# Mutating a nanobody against a CmcI family methyltransferase

The target is a bacterial CmcI family methyltransferase.

Target sequence: MSLFQKLRLFRYNYIKNRNLTDIAISNGCDKWGAHFYTPHYESHFESLRNEKIILLEIGIGGYSNINYGGASLRMWKEFFKKGKIYGIDIYDKSKLDEKRIKTFQGSQVDNYFLEKVLKTSGCPDIIIDDGSHINEHIIESFKLLFPKLKNGGIYVVEDVQTSYWPDYGGDSENLDNPDTAINFFKSLVHSLNYQELLIEEYQPTYYDQNIISIQFYHNLIFIYKGSNDEPSNMVINNRILNK

Starting nanobody, numbered sequentially along the chain: EVQLQASGGGLVQAGGSLRLSCAASGRTFNLIRMAWFRQAPGKEREFVTAIGRSGKPLSYTDSVKGRFTISRDNAKNTVYLEMNSLKPEDTAVYYCATTDDPIGPGKVEEEYFNYWGQGTQVTVSS

Predicted starting complex, target first:
């Protein structure tokens, strides 16, 4: 192989396998620069990069300007080379549709609308809430969409700073306010460990049975869906405890 | 599109009280902050107070602190301004405003509000 052919192959492999931060920059996506999300996303999504995944993102950007937005959808299309990327927004963004990107106009908390979207997209592997950032919408969208996420799928909540901002229904004075998105997701930590609860005749919730990990980063939450059915751990200090 | 209808203005003597209302209609789903502004004759429009979606007042301009109270009923998409101990310098057209654009905390400048009501006149006689 000539030096020229080696250099061409190197450039091809670099472009084809660019990290998500570089893809975000080249697409003008604010998930890097204005925020610092792309390293976390890459850590969680790299194993899916070459798979035929379905990604649904709430929030397309550009707000009421029909000609603006879609930077994150194009970033995802480039990162997931075999992926199908779906976006929803309360504004009509259909002019942003392209090969492997389809947009829908509707509310992130309208179950009828969301069911219609999912009939077109199929069951998502990844759902990202980059929508209104209003606390009650974040919670309701999770309740509507997490059950419809593919088993083994990943649900992501962006811009959790609004859990502390009264404008968005958040609270900085009572950090335990149960109406905030951050506290709703914090409360799901107990679902991870429900097998350890000492409660007679306990009935596991849907989230107890279907959440297998939660990762909190600065303003970003990842929730993994899977069968949470491993039995209670009866081992302490490398010894099995007698019942 | 969002439409705002302000009401409750009128003529009142100094020391009196009024309660203003502003009802939002149309695409109200993403409204995050509601505010009152006022414009006295010959002056620029000024911020009075704002309230977040939580129902917590965000701030009051200094000249109305302790006299005015903002409140919000999200089920009715309505914001209220209770004005007590009114002074002649409170005489103005009072405008309600709101936004569905993302904003950071403490942003109360007019350019951060993209929907405006027609206003209601408050006149305080000495």
């Amino acid at each position: 192989m000539s030096l020229f052919q080696k250099l061409r192959l190197f450039r091809y492999n670099y472009i084809k396998n660019r990290n998500l931060t570089d893809i975000a920059i080249s697409n003008g996506c604010d998930k890097w620069g204005a925020h610092f999300y792309t390293p976390h996303y890459e850590s969680h999504f790299e194993s899916l990069r070459n798979e035929k995944i379905i990604l649904l993102e709430i929030g397309i950007g550009g707000y009421s300007n029909i000609n603006y937005g879609g930077a994150s959808l194009r970033m995802w299309k480039e990162f997931f080379k075999k992926g199908k990327i779906y976006g929803i927004d309360i504004y009509d963004k259909s002019k942003l549709d392209e090969k492997r990107i389809k947009t829908f106009q509707g509310s992130q908390v309208d179950n009828y609308f969301l069911e219609k979207v999912l009939k077109t997209s199929g069951c998502p592997d990844i759902i990202i809430d980059d929508g209104s950032h209003i606390n009650e919408h974040i919670i309701e969208s999770f309740k509507l969409l997490f059950p419809k996420l593919k088993n083994g799928g990943i649900y992501v909540v962006e811009d959790v700073q609004t859990s502390y901002w009264p404008d968005y229904g958040g609270d900085s004075e009572n950090l335990d306010n149960p109406d905030t998105a951050i506290n709703f997701f914090k409360s799901l930590v107990h679902s991870l460990n429900y097998q350890e609860l000492l409660i007679e005749e306990y009935q596991p919730t849907y989230y107890d049975q279907n959440i297998i990990s939660i990762q909190f980063y600065h303003n970003l939450i990842f929730i993994y869906k899977g069968s949470n059915d491993e039995p209670s751990n009866m081992v302490i200090n490398n010894r099995i405890l007698n019942k | 599109e969002v439409q705002l209808q302000a009401s409750g203005g009128g003529l009142v003597q100094a020391g009196g009280s009024l309660r203003l209302s502003c009802a939002a209609s149309g695409r109200t789903f993403n409204l995050i902050r509601m505010a009152w502004f006022r414009q006295a004759p010959g002056k620029e429009r000024e911020f009075v107070t704002a309230i977040g979606r939580s129902g917590k007042p965000l701030s009051y301009t200094d000249s109305v602190k302790g006299r005015f109270t903002i409140s919000r009923d999200n089920a009715k998409n309505t914001v209220y301004l209770e004005m007590n101990s009114l002074k002649p310098e409170d005489t103005a057209v009072y405008y309600c405003a709101t936004t569905d654009d993302p904003i950071g905390p403490g942003k109360v400048e007019e350019e951060y509000f993209n929907y405006w009501g027609q206003g209601t006149q408050v006149t305080v006689s000495s």

Every structure and every change in binding described here is computed, not measured.

## 1. p.Leu31Trp and p.Pro105Tyr

What do aromatic rings do in place of the binder's Leu31 (CDR1), which grazes target Ile134, and Pro105 (CDR3), which rests on target Trp165?

This design ranks far lower than the starting nanobody and is dropped. It cannot be placed reliably on the target. One or both rings may be too bulky, but their effects cannot be separated.

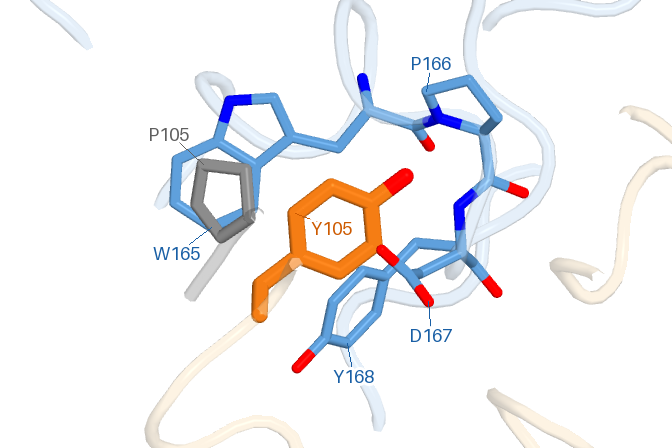
The p.Pro105Tyr mutation laid onto the earlier pose, with the old side chain gray, the new one orange and target Trp165 to Tyr168 blue. Here and below, any dashes link polar atoms that lie close in one sampled model; the description keeps to bonds found in a majority of the models.

## 2. p.Arg53Tyr, p.Ser54Phe and p.Pro102Tyr

How do aromatics fare at binder positions 53, 54 and 102? In CDR2, Arg53 touches target Ile134 and Tyr168, forms a salt bridge with Glu136, and bonds backbone to backbone with Pro166 and Asp167. The binder's Ser54 meets target Pro166 and Gly169, and its Pro102 (CDR3) lies against target Tyr63.

The trio comes out behind in the prediction, so the starting nanobody stays. No dependable binding arrangement emerges, perhaps because the rings disturb the backbone pairing of CDR2.

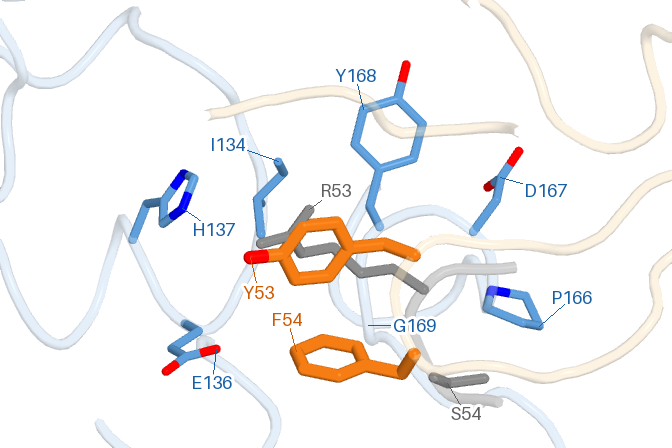
The p.Arg53Tyr and p.Ser54Phe mutations, with target Ile134, Glu136 and Pro166 to Gly169.

## 3. p.Ile103Val and p.Pro105Ile

What follows from changing two aliphatic residues in CDR3? The binder's Ile103 hydrogen-bonds through its backbone to target Tyr168, and its Pro105 contacts target Trp165.

The pair is predicted to boost binding and gives the best design so far. Val103 has no lasting target contact, but Ile105 spans target Trp165, Asp167 and Tyr168. In CDR1, Phe29 gains target Ile90 and Ser132 while Asn30 loses Ile90, and binder Asp100 loses its hydrogen bond to target Tyr91. The wider reach of Ile105 plausibly contributes, though this design does not isolate it.

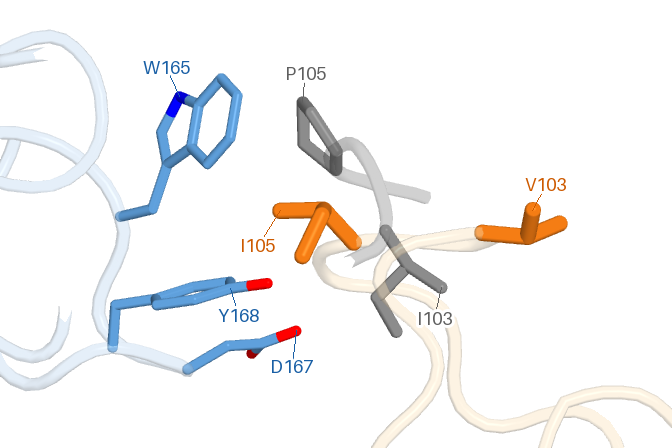
The p.Pro105Ile and p.Ile103Val mutations beside target Trp165, Asp167 and Tyr168.

## 4. p.Phe29Leu, p.Asn30Met and p.Arg53Ser

What if CDR1 and CDR2 change together? Binder Phe29 sits among target Ile90, Ser107, Gln108, Ser132 and His137, while its neighbor Asn30 only skims the surface. Binder Arg53 engages target Ile134, Glu136, Pro166 and Asp167.

The combination is computed to be strongly unfavorable and is discarded. Its position on the target is uncertain. Smaller side chains at 29 and 53 may leave gaps, although Met30 could share the blame.

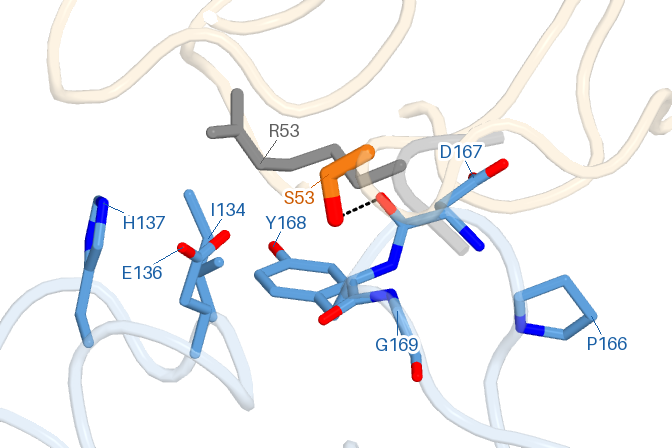
The p.Arg53Ser mutation, with target Ile134, Glu136, Pro166 and Asp167.

## 5. p.Arg53His, p.Lys56Arg and p.Asp101Glu

How does exchanging charged residues play out? In CDR2, Arg53 forms a salt bridge with target Glu136, and Lys56 pairs with target Asp171 and Glu173. Asp101 in CDR3 has no consistent target partner.

This design ranks higher and becomes the best design so far. His53 gives up the salt bridge but keeps its backbone bonds and lies against target Ile134 and Tyr168. Arg56 pairs with target Asp171 and hydrogen-bonds to the backbone of Gly170, while binder Glu101 only brushes target Tyr168. Arginine's broad, charged tip may suit this acidic loop, but no single mutation can claim the gain.

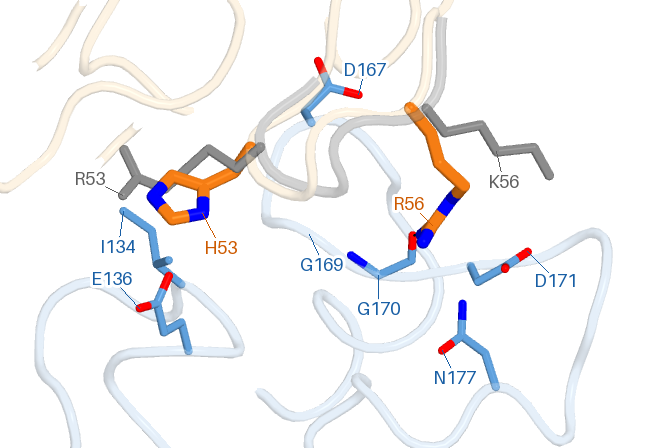
The p.Arg53His and p.Lys56Arg mutations, with target Ile134, Glu136, Gly170 and Asp171.

## 6. p.Arg33Tyr

What happens when tyrosine replaces the binder's Arg33, a CDR1 residue salt-bridged to target Asp167?

The mutation is expected to hurt binding badly and is not kept. There is no trustworthy model of the new contacts, but neutral tyrosine cannot form that salt bridge, which is a likely cause.

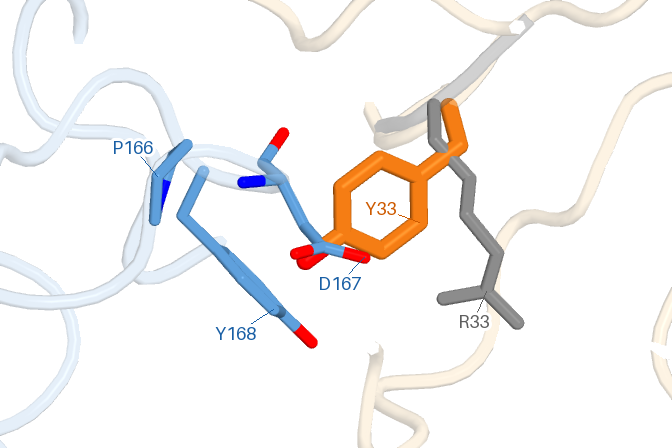
The p.Arg33Tyr mutation laid onto the earlier pose, with target Pro166, Asp167 and Tyr168.

## 7. p.Ser54Lys and p.Arg56Phe

What comes of moving a positive charge along CDR2? Binder Ser54 touches target Gly169, and binder Arg56 holds target Gly170 and Asp171.

The design ranks lower, and neither mutation is retained. Lys54 reaches target Gly169 and Asp179, while Phe56 leans on target Pro166. These contacts probably fail to repay the lost salt bridge and hydrogen bond.

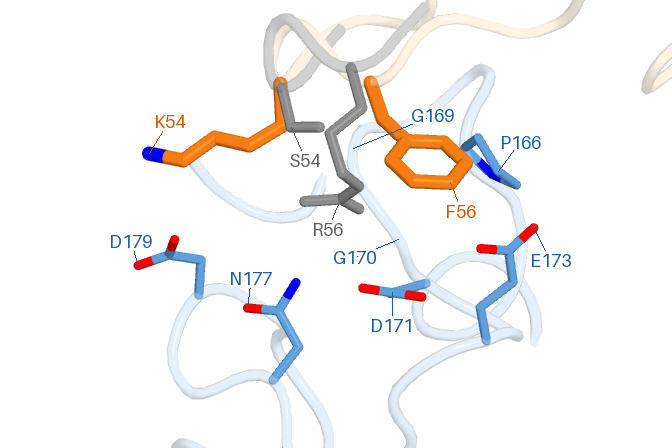
The p.Arg56Phe and p.Ser54Lys mutations, with target Pro166, Gly169, Asp171 and Asp179.

## 8. p.Asn30Trp, p.Leu58Lys and p.Pro102Tyr

What is the effect of a mutation in each CDR? The binder's Asn30 lightly touches target Ile90, Tyr91, Ser132 and Ile134, its Leu58 rests on target Pro166, and its Pro102 grazes target Tyr63 and Tyr168.

This design comes out far behind in the prediction and is set aside. With no reliable complex, contacts cannot explain why. Crowding by the rings and a charge beside nonpolar Pro166 are both possibilities.

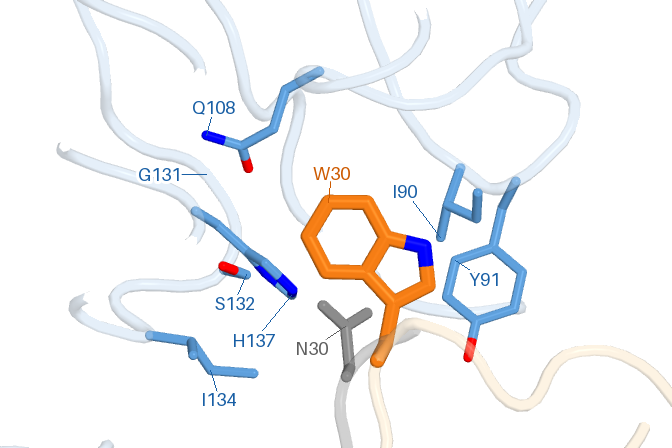
The p.Asn30Trp mutation, with target Ile90, Tyr91, Ser132 and Ile134.

## 9. p.Ile105Leu

How does leucine compare with its isomer at binder position 105, where isoleucine contacts target Trp165, Asp167 and Tyr168?

The swap is predicted to diminish binding sharply, so Ile105 stays. Leucine touches the same residues, leaving the drop unexplained by contacts. Isoleucine branches closer to the backbone, which may matter for fit or for the shape of CDR3.

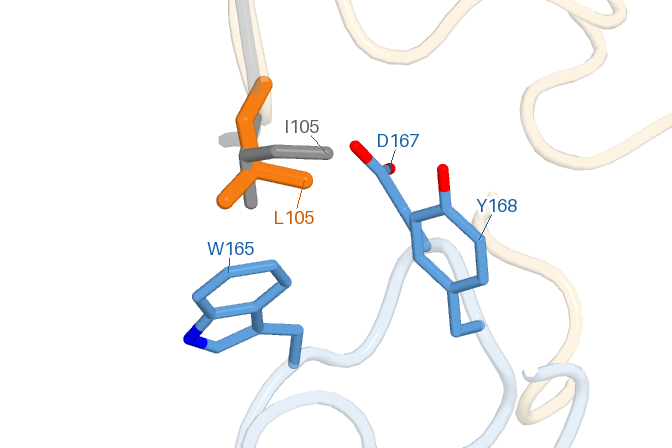
The p.Ile105Leu mutation next to target Trp165, Asp167 and Tyr168.

## 10. p.Phe29Tyr and p.Arg56Leu

What about adding a hydroxyl in CDR1 and removing a charge in CDR2? Binder Phe29 nestles among target Ile90, Gln108, Val109, Ser132 and His137, and binder Arg56 bonds to target Gly170 and Asp171.

The pair ranks much lower and is dropped. Tyr29 contacts only target Ile90 and Ser107, and Leu56 hardly reaches Asp171. Binder Ile32 and Ile105 also lose target Asp167, although binder Ser54 gains bonds to Pro166. A poorly accommodated hydroxyl, the missing salt bridge, or both may be responsible.

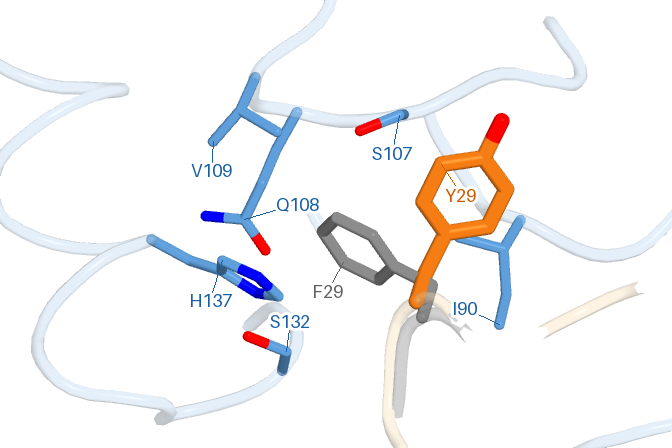
The p.Phe29Tyr mutation, with target Ile90, Ser107, Val109 and His137.

## 11. p.Arg33Lys

Does it matter which positive residue faces target Asp167, the salt-bridge partner of binder Arg33?

Lysine is computed to be favorable, making this the best design so far. It preserves the salt bridge and also settles against Asp167. Given the tyrosine result, the site seems to want a positive charge, with the slimmer lysine fitting more snugly.

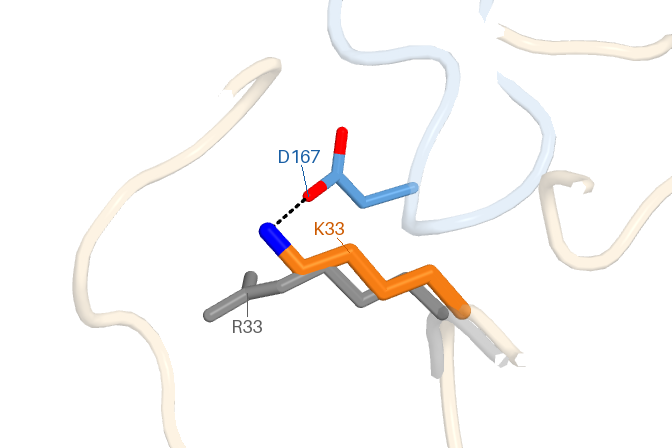
The p.Arg33Lys mutation and target Asp167.

## 12. p.Arg56Lys and p.Ile105Pro

What if two starting residues return? Binder Arg56 engages target Gly170 and Asp171, and binder Ile105 covers target Trp165, Asp167 and Tyr168.

The reversal is expected to hurt and is not adopted. Lys56 turns to target Pro166 and Glu173, Pro105 keeps only Trp165, and binder Phe29 loses target Ile90 and Ser132. Gains elsewhere, including a hydrogen bond from binder Asp100 to target Tyr91, apparently do not compensate.

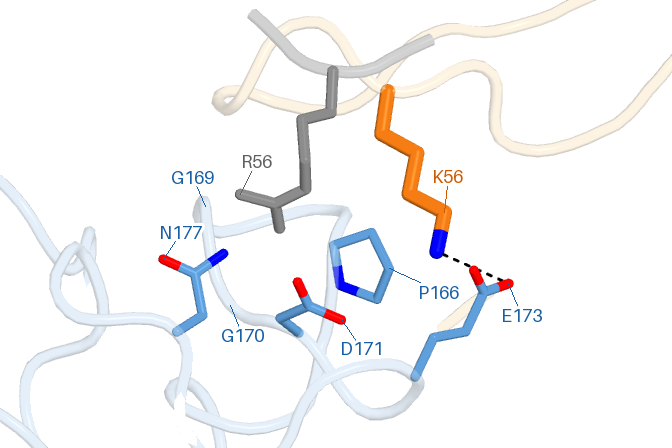
The p.Arg56Lys mutation, with target Pro166, Gly170, Asp171 and Glu173.

## 13. p.Phe29Ser and p.Pro102Tyr

What results from removing a ring in CDR1 and adding an aromatic in CDR3? Binder Phe29 occupies the patch around target Ile90, Val109 and His137, while binder Pro102 skims target Tyr63 and Tyr168.

The trade comes out behind in the prediction, leaving the best design so far unchanged. Ser29 makes only a backbone hydrogen bond to target His137. Tyr102 hydrogen-bonds to target Gln161 and lies against Trp165 and Tyr168. Losing the phenyl ring may outweigh those additions, though every design containing Tyr102 also ranks lower.

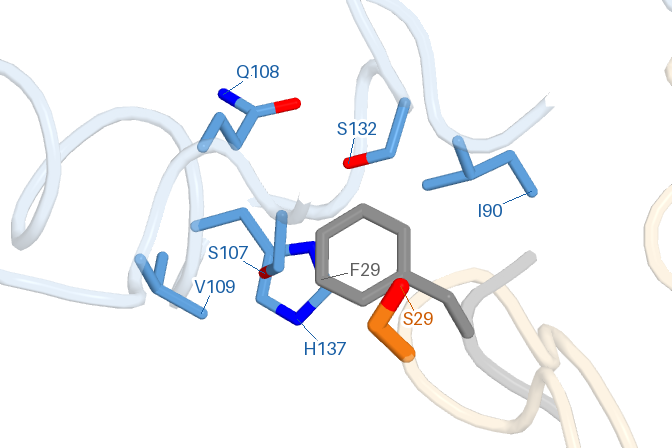
The p.Phe29Ser mutation, with target Ile90, Val109, Ser132 and His137.

## 14. p.Ile105Pro and p.Tyr115Phe

How does proline at 105 fare alongside another CDR3 mutation? Binder Ile105 meets target Trp165, Asp167 and Tyr168, whereas binder Tyr115 makes no persistent target contact.

Predicted binding diminishes, and both mutations are left out. Pro105 again touches only Trp165, and Phe115 remains off the interface. Binder Phe29 loses target Ile90 and Gln108 but gains a backbone bond to His137. Reduced coverage at 105 is the likelier cause, though an indirect effect of Phe115 is possible.

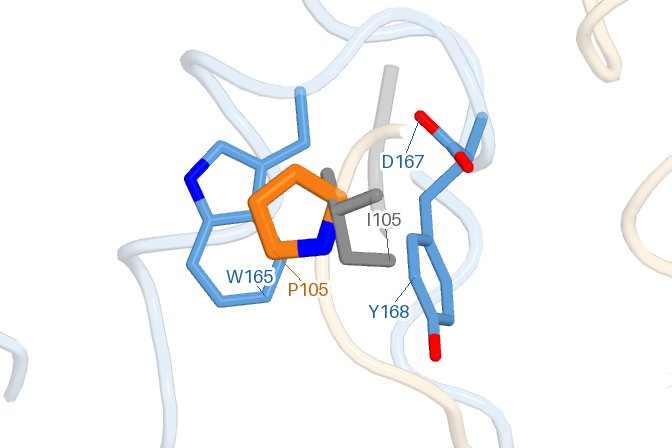
The p.Ile105Pro mutation, with target Trp165, Asp167 and Tyr168.

## Which design leads, and what does this target want?

Design 11 is the overall best and ranks far higher than the start, with a confidently predicted interface. It carries p.Arg33Lys, p.Arg53His, p.Lys56Arg, p.Asp101Glu, p.Ile103Val and p.Pro105Ile.

Final sequence: EVQLQASGGGLVQAGGSLRLSCAASGRTFNLIKMAWFRQAPGKEREFVTAIGHSGRPLSYTDSVKGRFTISRDNAKNTVYLEMNSLKPEDTAVYYCATTDEPVGIGKVEEEYFNYWGQGTQVTVSS

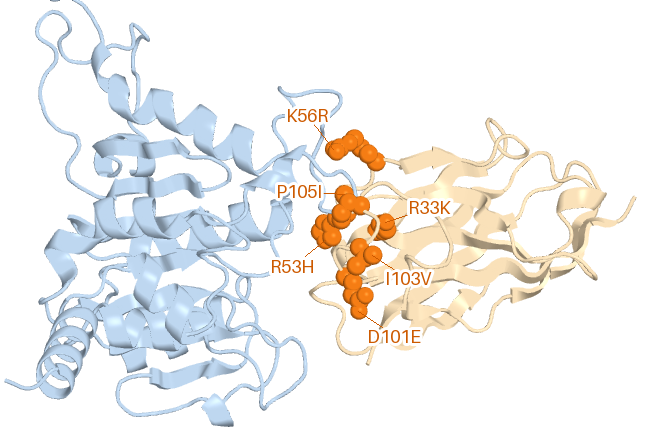
The final complex, with the target pale blue, the binder pale orange and side chains that differ from the start as orange spheres.

The predictions favor a binder that grips the target loop from Trp165 to Asp171 with all three CDRs. They prefer positive side chains opposite its aspartates: lysine at binder position 33 for Asp167 and, less certainly, arginine at 56 for Asp171. Isoleucine is favored at 105, across target Trp165, Asp167 and Tyr168. Histidine at 53 is compatible with the backbone pairing to target Pro166 and Asp167, so a salt bridge to Glu136 appears dispensable. Away from that loop, phenylalanine at 29 seems to anchor the binder between target Ile90 and His137.

The clearest things to avoid, each computed alone, are tyrosine at 33 and leucine at 105. Designs that replace Phe29, remove the charge at 56 or add large aromatics at 30, 31, 53, 54, 102 or 105 are also disfavored, although that evidence comes only from combined mutations.